Designing a nanobody against a RelE/ParE family toxin

The target is a type II toxin-antitoxin system RelE/ParE family toxin from Azospirillaceae.

Target sequence: MEVIFAPAAIADLIAIRNYIGHFNPAAARRMALRLRSATQSLADLPDRGRLRRDGARELVAVHPYVIVYDVTPPRVTILRVWHGAQNRP

Starting nanobody, numbered sequentially along the chain: QVQLVESGGGLVQPGGSLRLSCAASGFTSGILYMGWYRQAPGKQRELVARFFSNGTTDYADSVKGRFTISGDNAKNTVYLQMNSLKPEDTAVYYCNARRDSPRNPYSFDDYWGQGTQVTVSS

Computed backbone of the complex, before any changes:
């Protein structure tokens, strides 16, 4: 399955990288690689994240971030990357 | 809330063209994408095309090269140009919008139009 990123998810990833990068540029790069690896895994494992009440899925593999996505074959669309949000539907 | 008004469905012969439109009104801040789904009798609703807030587009493989989604951000409107229509395209076409929920920033709201029938038959 193809993995694509919504504009809001790209903005989230940029904000995460900038935030961490102010404190530790190497940690920012490592986090970016971990997020990339987790999102790419959804190409083969689209049901890996739990189903949300709003019909999207969420994957918590990269603490403290939550990858929020939908599955519309043949694509997985990354919608948002949120910090460990607890207000789940 | 977001209200979706769609138009442009109808009956057309194979090889013909139709143009659907969908206008969003109400509180439209935070819309992530607008798009079109379709549902044929006895089948599940399937994605046709999406138009994201930055102009990026997404298509089902079955419509690539035949259908074009476009948007007018000033009017909060998306259009689906459907060319080279086939009997397999016969379905009810639903406009859809998804946005960040204004009550809870970690959830989404989905909005749906009433549907417009597209029939491709000789």
């Amino acid at each position: 399955m193809e993995v694509i990123f919504a504009p809001a998810a790209i903005a989230d990833l940029i904000a995460i990288r900038n935030y961490i990068g102010h404190f530790n540029p190497a940690a920012a790069r490592r986090m970016a690689l971990r997020l990339r690896s987790a999102t790419q895994s959804l190409a083969d494992l689209p049901d890996r994240g739990r189903l949300r009440r709003d019909g999207a899925r969420e994957l918590v593999a990269v603490h403290p971030y939550v990858i929020v996505y939908d599955v519309t074959p043949p694509r997985v669309t990354i919608l948002r990357v949120w910090h460990g949000a607890q207000n789940r539907p | 809330q977001v209200q979706l008004v769609e138009s442009g469905g109808g009956l057309v012969q194979p090889g013909g063209s139709l143009r659907l439109s969908c206008a969003a009104s109400g509180f439209t801040s935070g819309i992530l994408y607008m798009g079109w789904y379709r549902q044929a009798p006895g089948k599940q609703r399937e994605l046709v095309a999406r138009f994201f807030s930055n102009g990026t587009t997404d298509y089902a493989d079955s419509v690539k090269g035949r259908f074009t989604i476009s948007g007018d951000n000033a009017k909060n409107t998306v259009y689906l140009q459907m060319n080279s229509l086939k009997p397999e395209d016969t379905a009810v076409y639903y406009c859809n919008a998804r946005r960040d929920s204004p009550r809870n920033p970690y959830s989404f709201d989905d909005y749906w139009g009433q549907g417009t029938q597209v029939t491709v038959s000789s």

All structures and changes in binding described here are predicted, not measured.

The first mutant changes the nanobody's Phe52 to Asp and Arg98 to Lys. Predicted affinity decreases sharply. In the starting design, Phe52 of CDR2 lies against the target's Ala6, Pro7 and Thr77, while Arg98 of CDR3 hydrogen-bonds to the backbone of target Asp54. The mutant cannot be placed reliably, but a carboxylate probably suits the largely nonpolar patch poorly.

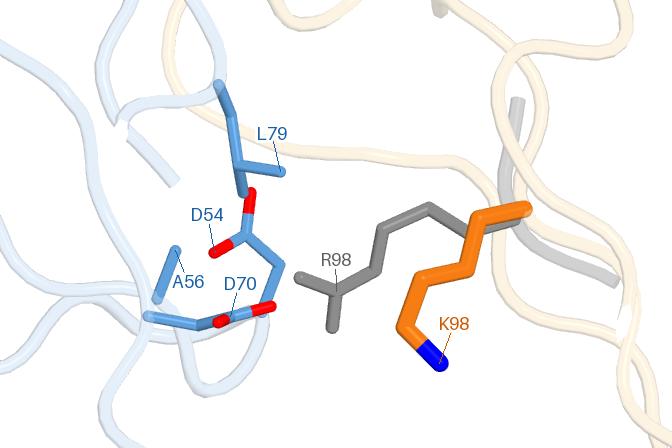
Arg98 to Lys, overlaid on the earlier pose near target Asp54 and Asp70, with the old side chain gray, the new one orange and target residues blue. Here and below, any dashes link polar atoms that lie close in one sampled model; only those that persist from model to model count as bonds in the text.

With Asp58 to Gly and Tyr106 to Lys, the modelled interface deteriorates. Asp58 in CDR2 forms a salt bridge with target Arg75, and Tyr106 in CDR3 rests on target Trp82 and Asn87. The new binding geometry is uncertain, and losing either the charge pair or the ring could be responsible.

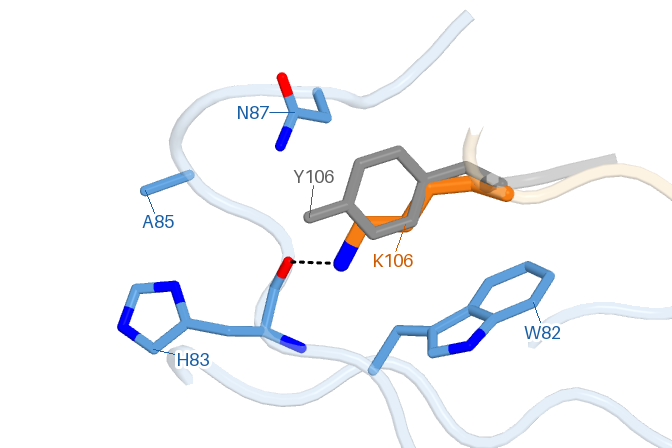
Tyr106 to Lys, beside target Trp82 and Asn87.

Combining Phe52 to Val with Phe108 to Lys comes out far behind in the prediction. Phe108 of CDR3 occupies a pocket lined by the target's Asp54, Ala56, Val68, Leu79, Arg80 and Trp82. No dependable pose emerges. Lysine would bring a charge into mostly hydrophobic surroundings, while valine would cover less of the target's Pro7 patch.

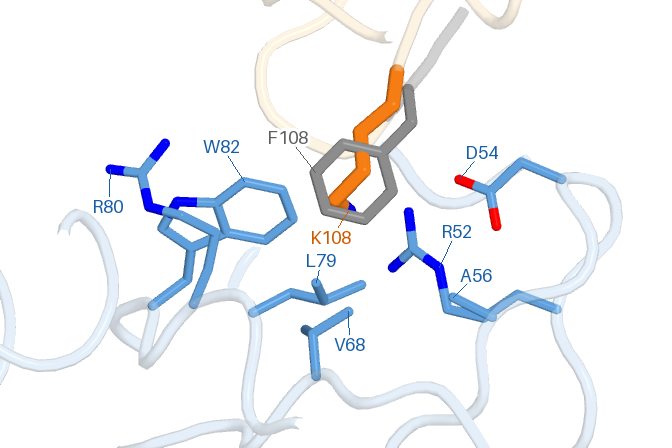
Phe108 to Lys, overlaid on the earlier pose among target Val68, Leu79 and Trp82.

Phe52 to Ile with Phe108 to His gives a large decrease in predicted affinity. The same two aromatic contacts are altered, and the model again fails to settle on a placement. Isoleucine lacks a flat face and histidine is more polar than phenylalanine, so either may fit its hydrophobic site poorly.

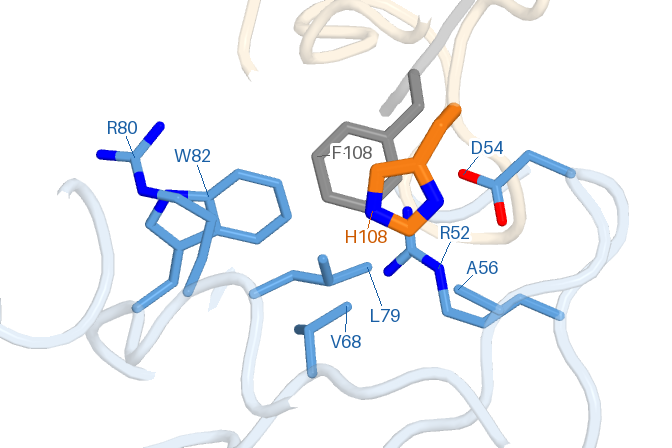
Phe108 to His, overlaid on the earlier pose among target Val68, Leu79 and Trp82.

When Asp58 to Met accompanies Arg98 to Pro, the modelled interface deteriorates greatly. Methionine cannot form a salt bridge with target Arg75, and proline both removes the side chain that reaches target Asp54 and constrains the base of CDR3. These explanations are tentative because the mutant's position is unresolved.

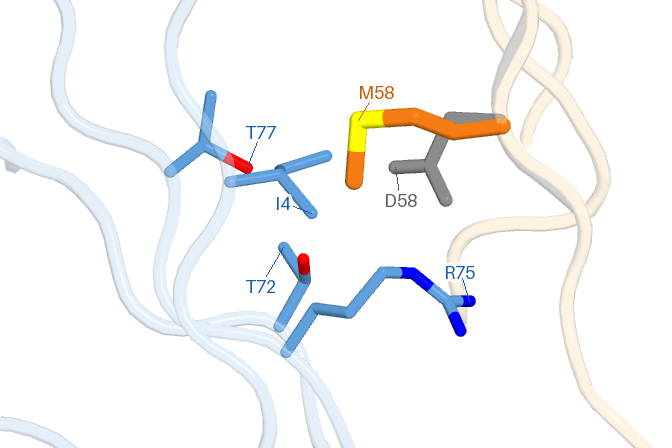
Asp58 to Met, overlaid on the earlier pose near target Ile4 and Arg75.

The next mutant carries Tyr59 to His and Phe108 to Leu. Predicted affinity increases greatly. His59 in CDR2 keeps the backbone hydrogen bond to target Arg75. Leu108 keeps its backbone bond to target Asp54 and packs against that residue, Leu79 and Trp82, but no longer reaches Ala56, Val68 or Arg80.

In CDR1, Leu32 and Tyr33 now meet target Leu79, and Tyr33 hydrogen-bonds to target Asp70. The nanobody's Leu47 and Arg50 let go of target Thr72, and Arg50 loses its salt bridge to target Asp70. The smaller leucine may let the nanobody settle differently, although the two mutations are not separated here. Both are carried forward in the best design so far.

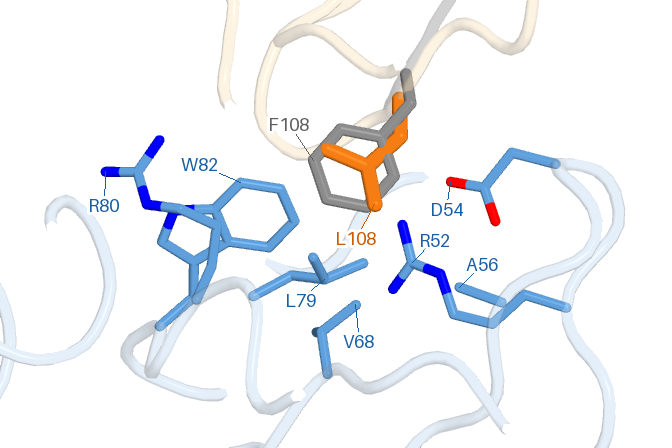
Phe108 to Leu, among target Asp54, Leu79 and Trp82.

Adding Asp58 to Val and Asp110 to Asn leaves predicted affinity essentially unchanged. Val58 still leans on target Arg75 without the salt bridge, and Asn110 in CDR3 only grazes target Asp54. Among other shifts, the nanobody's Arg50 replaces its Arg98 as the partner of target Asp70. The salt bridge at position 58 seems dispensable in this setting, but neither mutation is kept.

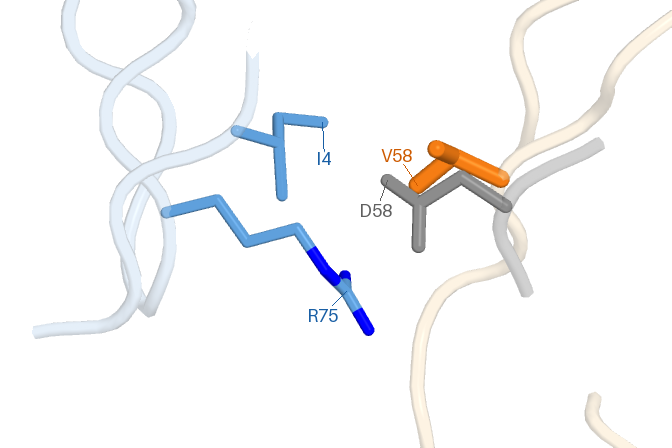
Asp58 to Val, near target Ile4 and Arg75.

Tyr33 to Arg together with Ser53 to Ile falls far behind the best design so far in the prediction. Tyr33 contacts the target's Asp70 and Leu79, whereas Ser53 of CDR2 just brushes target Pro7. With no trustworthy pose, one can only suggest that arginine is a poor partner for the leucine or that isoleucine crowds the proline.

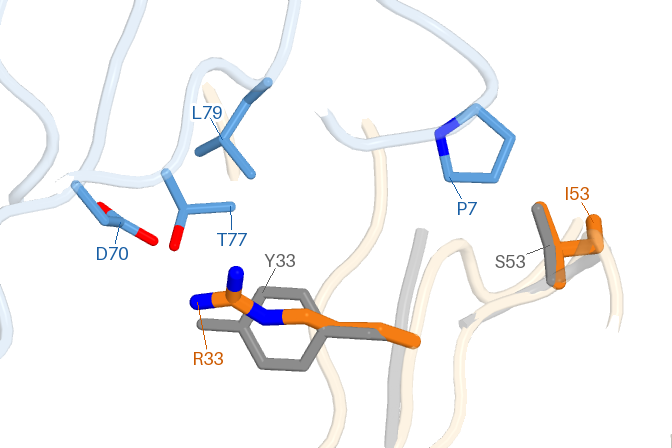
Tyr33 to Arg and Ser53 to Ile, overlaid on the earlier pose near target Pro7, Asp70 and Leu79.

Predicted affinity decreases steeply with Phe52 to Lys and Asn54 to Arg. Phe52 by now covers the target's Ile4 as well as Ala6, Pro7 and Thr77, and the nanobody's Asn54 also lies against Pro7. The mutant finds no convincing arrangement, plausibly because these long cationic side chains face a surface with little to offset their charge.

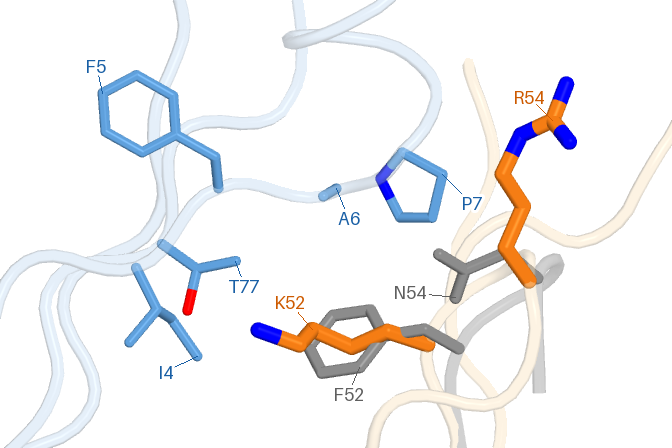
Phe52 to Lys and Asn54 to Arg, overlaid on the earlier pose near target Ile4, Ala6 and Pro7.

A mutant with Asp100 to Trp and Tyr106 to Arg, both in CDR3, comes out behind in the prediction. Trp100 trades a salt bridge with target Arg80 for packing on the target's Leu79, Arg80 and Trp82. Arg106 preserves the tyrosine's contacts and adds a hydrogen bond to the backbone of target Asn87. However, Tyr33 loses target Asp70 and Leu79, and Leu108 loses target Trp82. The bulky tryptophan may be displacing more useful interactions than it creates.

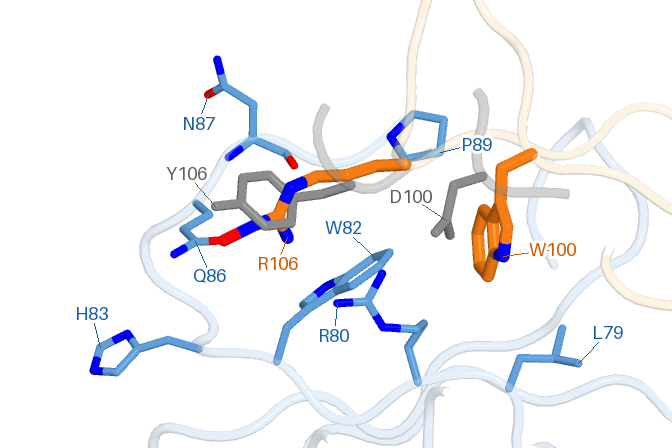
Asp100 to Trp and Tyr106 to Arg, near target Arg80, Trp82 and Gln86.

The modelled interface deteriorates markedly with Tyr33 to His and Asp58 to Glu, and the pose becomes uncertain. Histidine offers target Leu79 a smaller, more polar ring, while glutamate keeps the charge facing target Arg75 but extends its reach. The earlier contacts do not readily explain so large a loss from such modest changes.

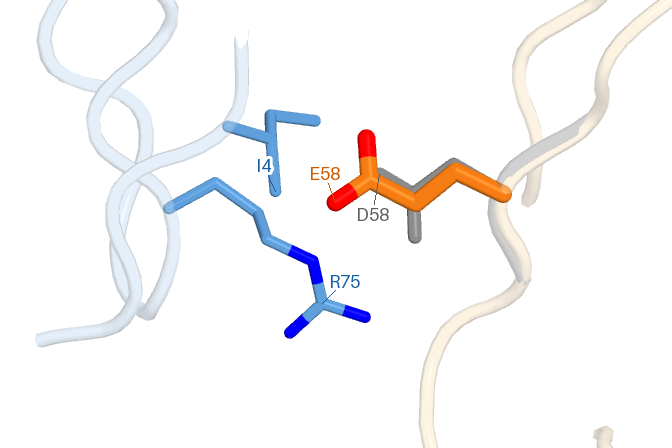
Asp58 to Glu, overlaid on the earlier pose near target Ile4 and Arg75.

Pairing Ile31 to Leu with Leu108 back to Phe decreases predicted affinity greatly. Position 31 in CDR1 makes no lasting contact with either side chain. Phe108 regains the target's Ala56, Val68 and Arg80, and Arg50 recovers its bonds to target Asp70 and Thr72, but Leu32 leaves target Leu79. This partly reverses the earlier rearrangement and suggests that filling the pocket more fully need not help.

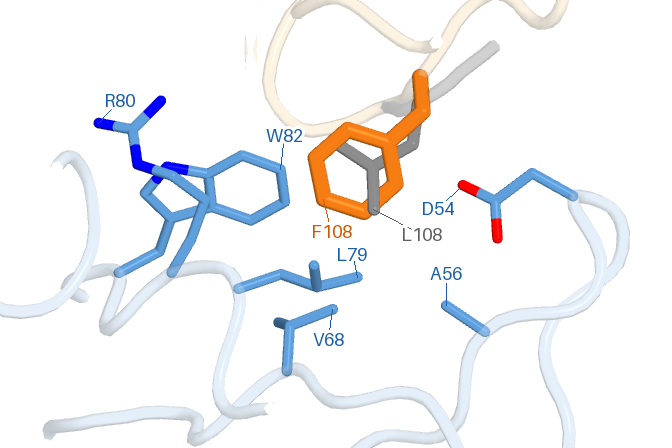
Leu108 to Phe, among target Ala56, Val68, Leu79 and Trp82.

Asp58 to Val with Leu108 to Pro ends up far behind in the prediction, and its placement is unreliable. Valine at 58 was tolerated earlier, so proline is the likelier cause. It shortens the side chain in the pocket and has no backbone NH, which may cost the hydrogen bond to target Asp54.

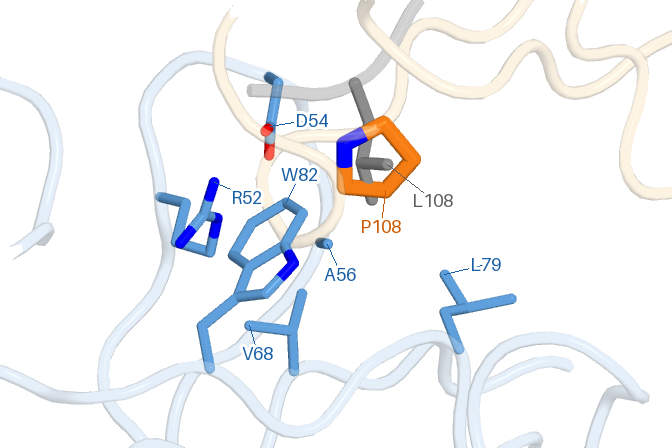
Leu108 to Pro, overlaid on the earlier pose near target Asp54, Leu79 and Trp82.

With Ser107 to Thr and Leu108 to Phe, predicted affinity decreases. Thr107 in CDR3, like serine, only skims the target's Arg52, Asp54 and Trp82. Phe108 reaches target Val68 and Arg80 but loses its contacts with target Asp54, including the backbone bond. Leu32 again leaves target Leu79, and Tyr33 loses its bond to target Asp70. Two setbacks sharing phenylalanine strengthen the case for leucine at 108.

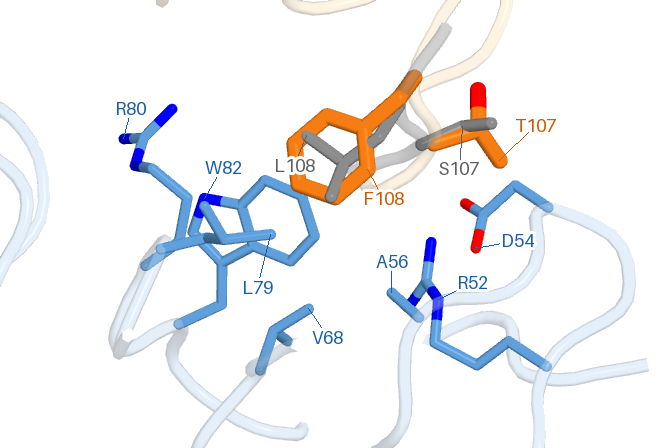
Ser107 to Thr and Leu108 to Phe, near target Arg52, Asp54 and Trp82.

Changing Phe52 to Tyr and Ser53 to Gln makes the modelled interface deteriorate. Tyr52 holds on to the target's Ala6 and Pro7 but loses Ile4 and Thr77, and Gln53 makes no persistent contact. Leu32 also slips off target Leu79. Even an added hydroxyl may be enough to shift the ring on this patch, though the glutamine could contribute.

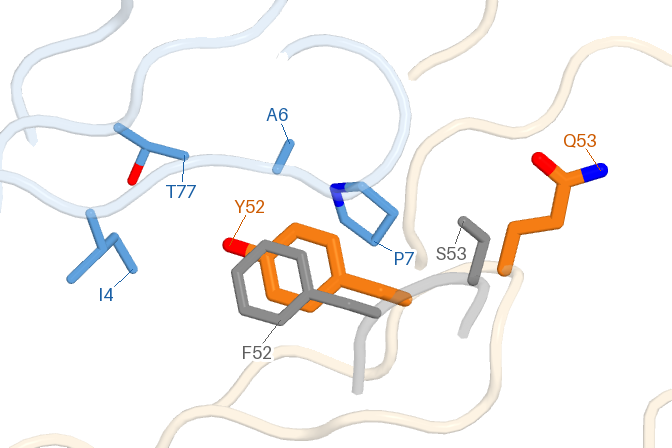
Phe52 to Tyr and Ser53 to Gln, near target Ile4, Ala6, Pro7 and Thr77.

Tyr33 to Phe with Tyr106 to Gly comes out about level in the prediction and is not carried forward. Phe33 stays on target Leu79 but cannot hydrogen-bond to target Asp70. Gly106 gives up the side-chain contacts with the target's Trp82 and Gln86 while keeping the backbone bond to Arg52. Either the lost interactions matter little, or one mutation offsets the other.

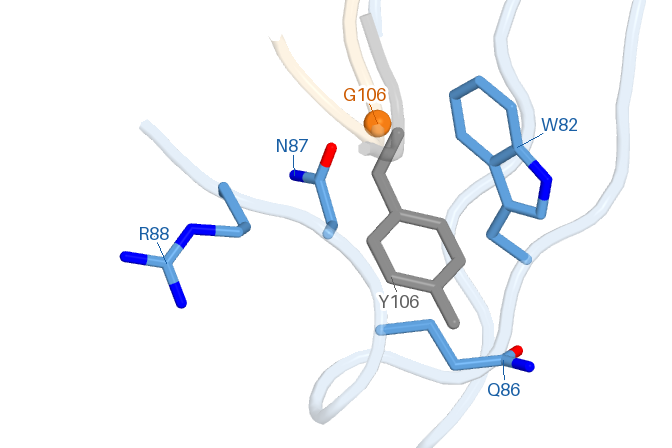
Tyr106 to Gly, beside target Trp82 and Gln86.

When Tyr33 to Phe is paired with Asn104 to Arg, predicted affinity increases. Phe33 again keeps target Leu79 and gives up target Asp70, suggesting that the ring matters more than the hydroxyl. Position 104 in CDR3 has no stable target contact before or after, so the contacts do not explain the gain or show which mutation supplies it. This mutant becomes the best design so far.

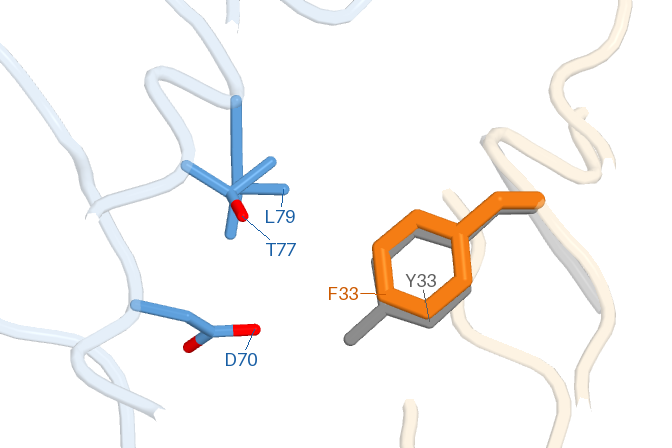
Tyr33 to Phe, near target Asp70, Thr77 and Leu79.

Introducing Tyr106 to Asn and Ser107 to Asp into that design causes the modelled interface to deteriorate. Asn106 still touches the target's Trp82 and Gln86 but loses the backbone bond to Arg52. Asp107 gains a salt bridge with that arginine, yet sits close to the negatively charged target Asp54, and Leu108 loses target Leu79. Repulsion and a shifted loop may outweigh the new charge pair.

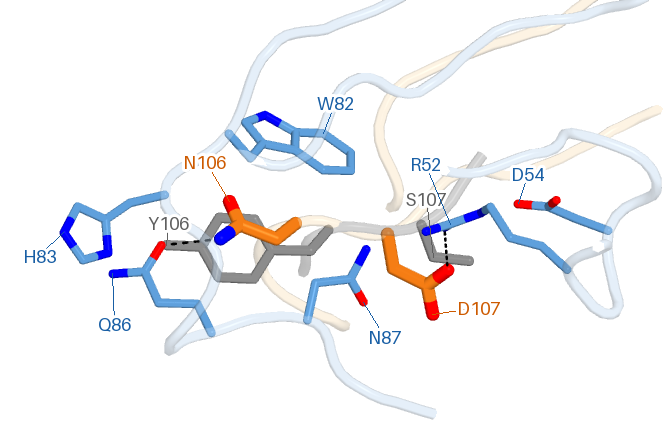
Tyr106 to Asn and Ser107 to Asp, near target Arg52, Asp54 and Trp82.

The best design overall carries Tyr33 to Phe, Tyr59 to His, Asn104 to Arg and Phe108 to Leu. Its interface is modelled with confidence, and its predicted affinity is far above that of the starting nanobody.

Final sequence: QVQLVESGGGLVQPGGSLRLSCAASGFTSGILFMGWYRQAPGKQRELVARFFSNGTTDHADSVKGRFTISGDNAKNTVYLQMNSLKPEDTAVYYCNARRDSPRRPYSLDDYWGQGTQVTVSS

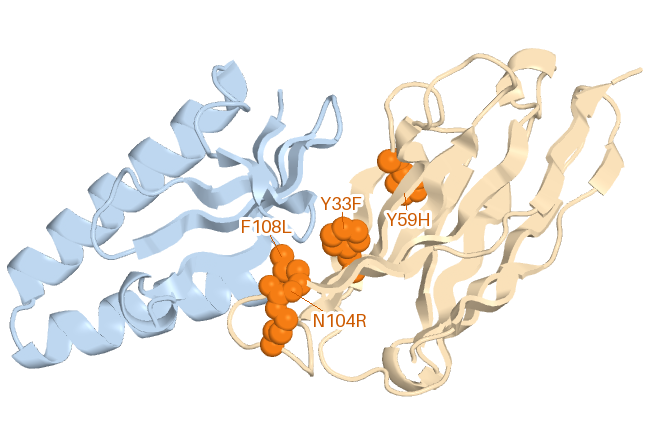
The final complex, with the target pale blue, the nanobody pale orange and side chains that differ from the start as orange spheres.

For this target, the predictions favor hydrophobic side chains of the right size at two sites. One centres on target Leu79 and Trp82, where the nanobody's Leu108 is supported by Leu32 and Phe33 on Leu79. The other is the target's Ile4, Ala6 and Pro7, covered by Phe52. Every mutant that replaces Phe52 falls behind, although each carries a second change.

Around these sites, the favored design makes backbone hydrogen bonds from positions 59, 106 and 108 to the target's Arg75, Arg52 and Asp54, respectively. Its Arg98 pairs with target Asp70, Asp100 with target Arg80, and Asp58 with target Arg75, though valine can stand in at 58. The ring at 106 also appears negotiable.

The predictions argue against charged residues at the hydrophobic sites, proline at 98 or 108, a return to phenylalanine at 108, tryptophan at 100 and an acid next to target Asp54. Because these lessons come from paired mutations, they are best treated as tendencies rather than rules.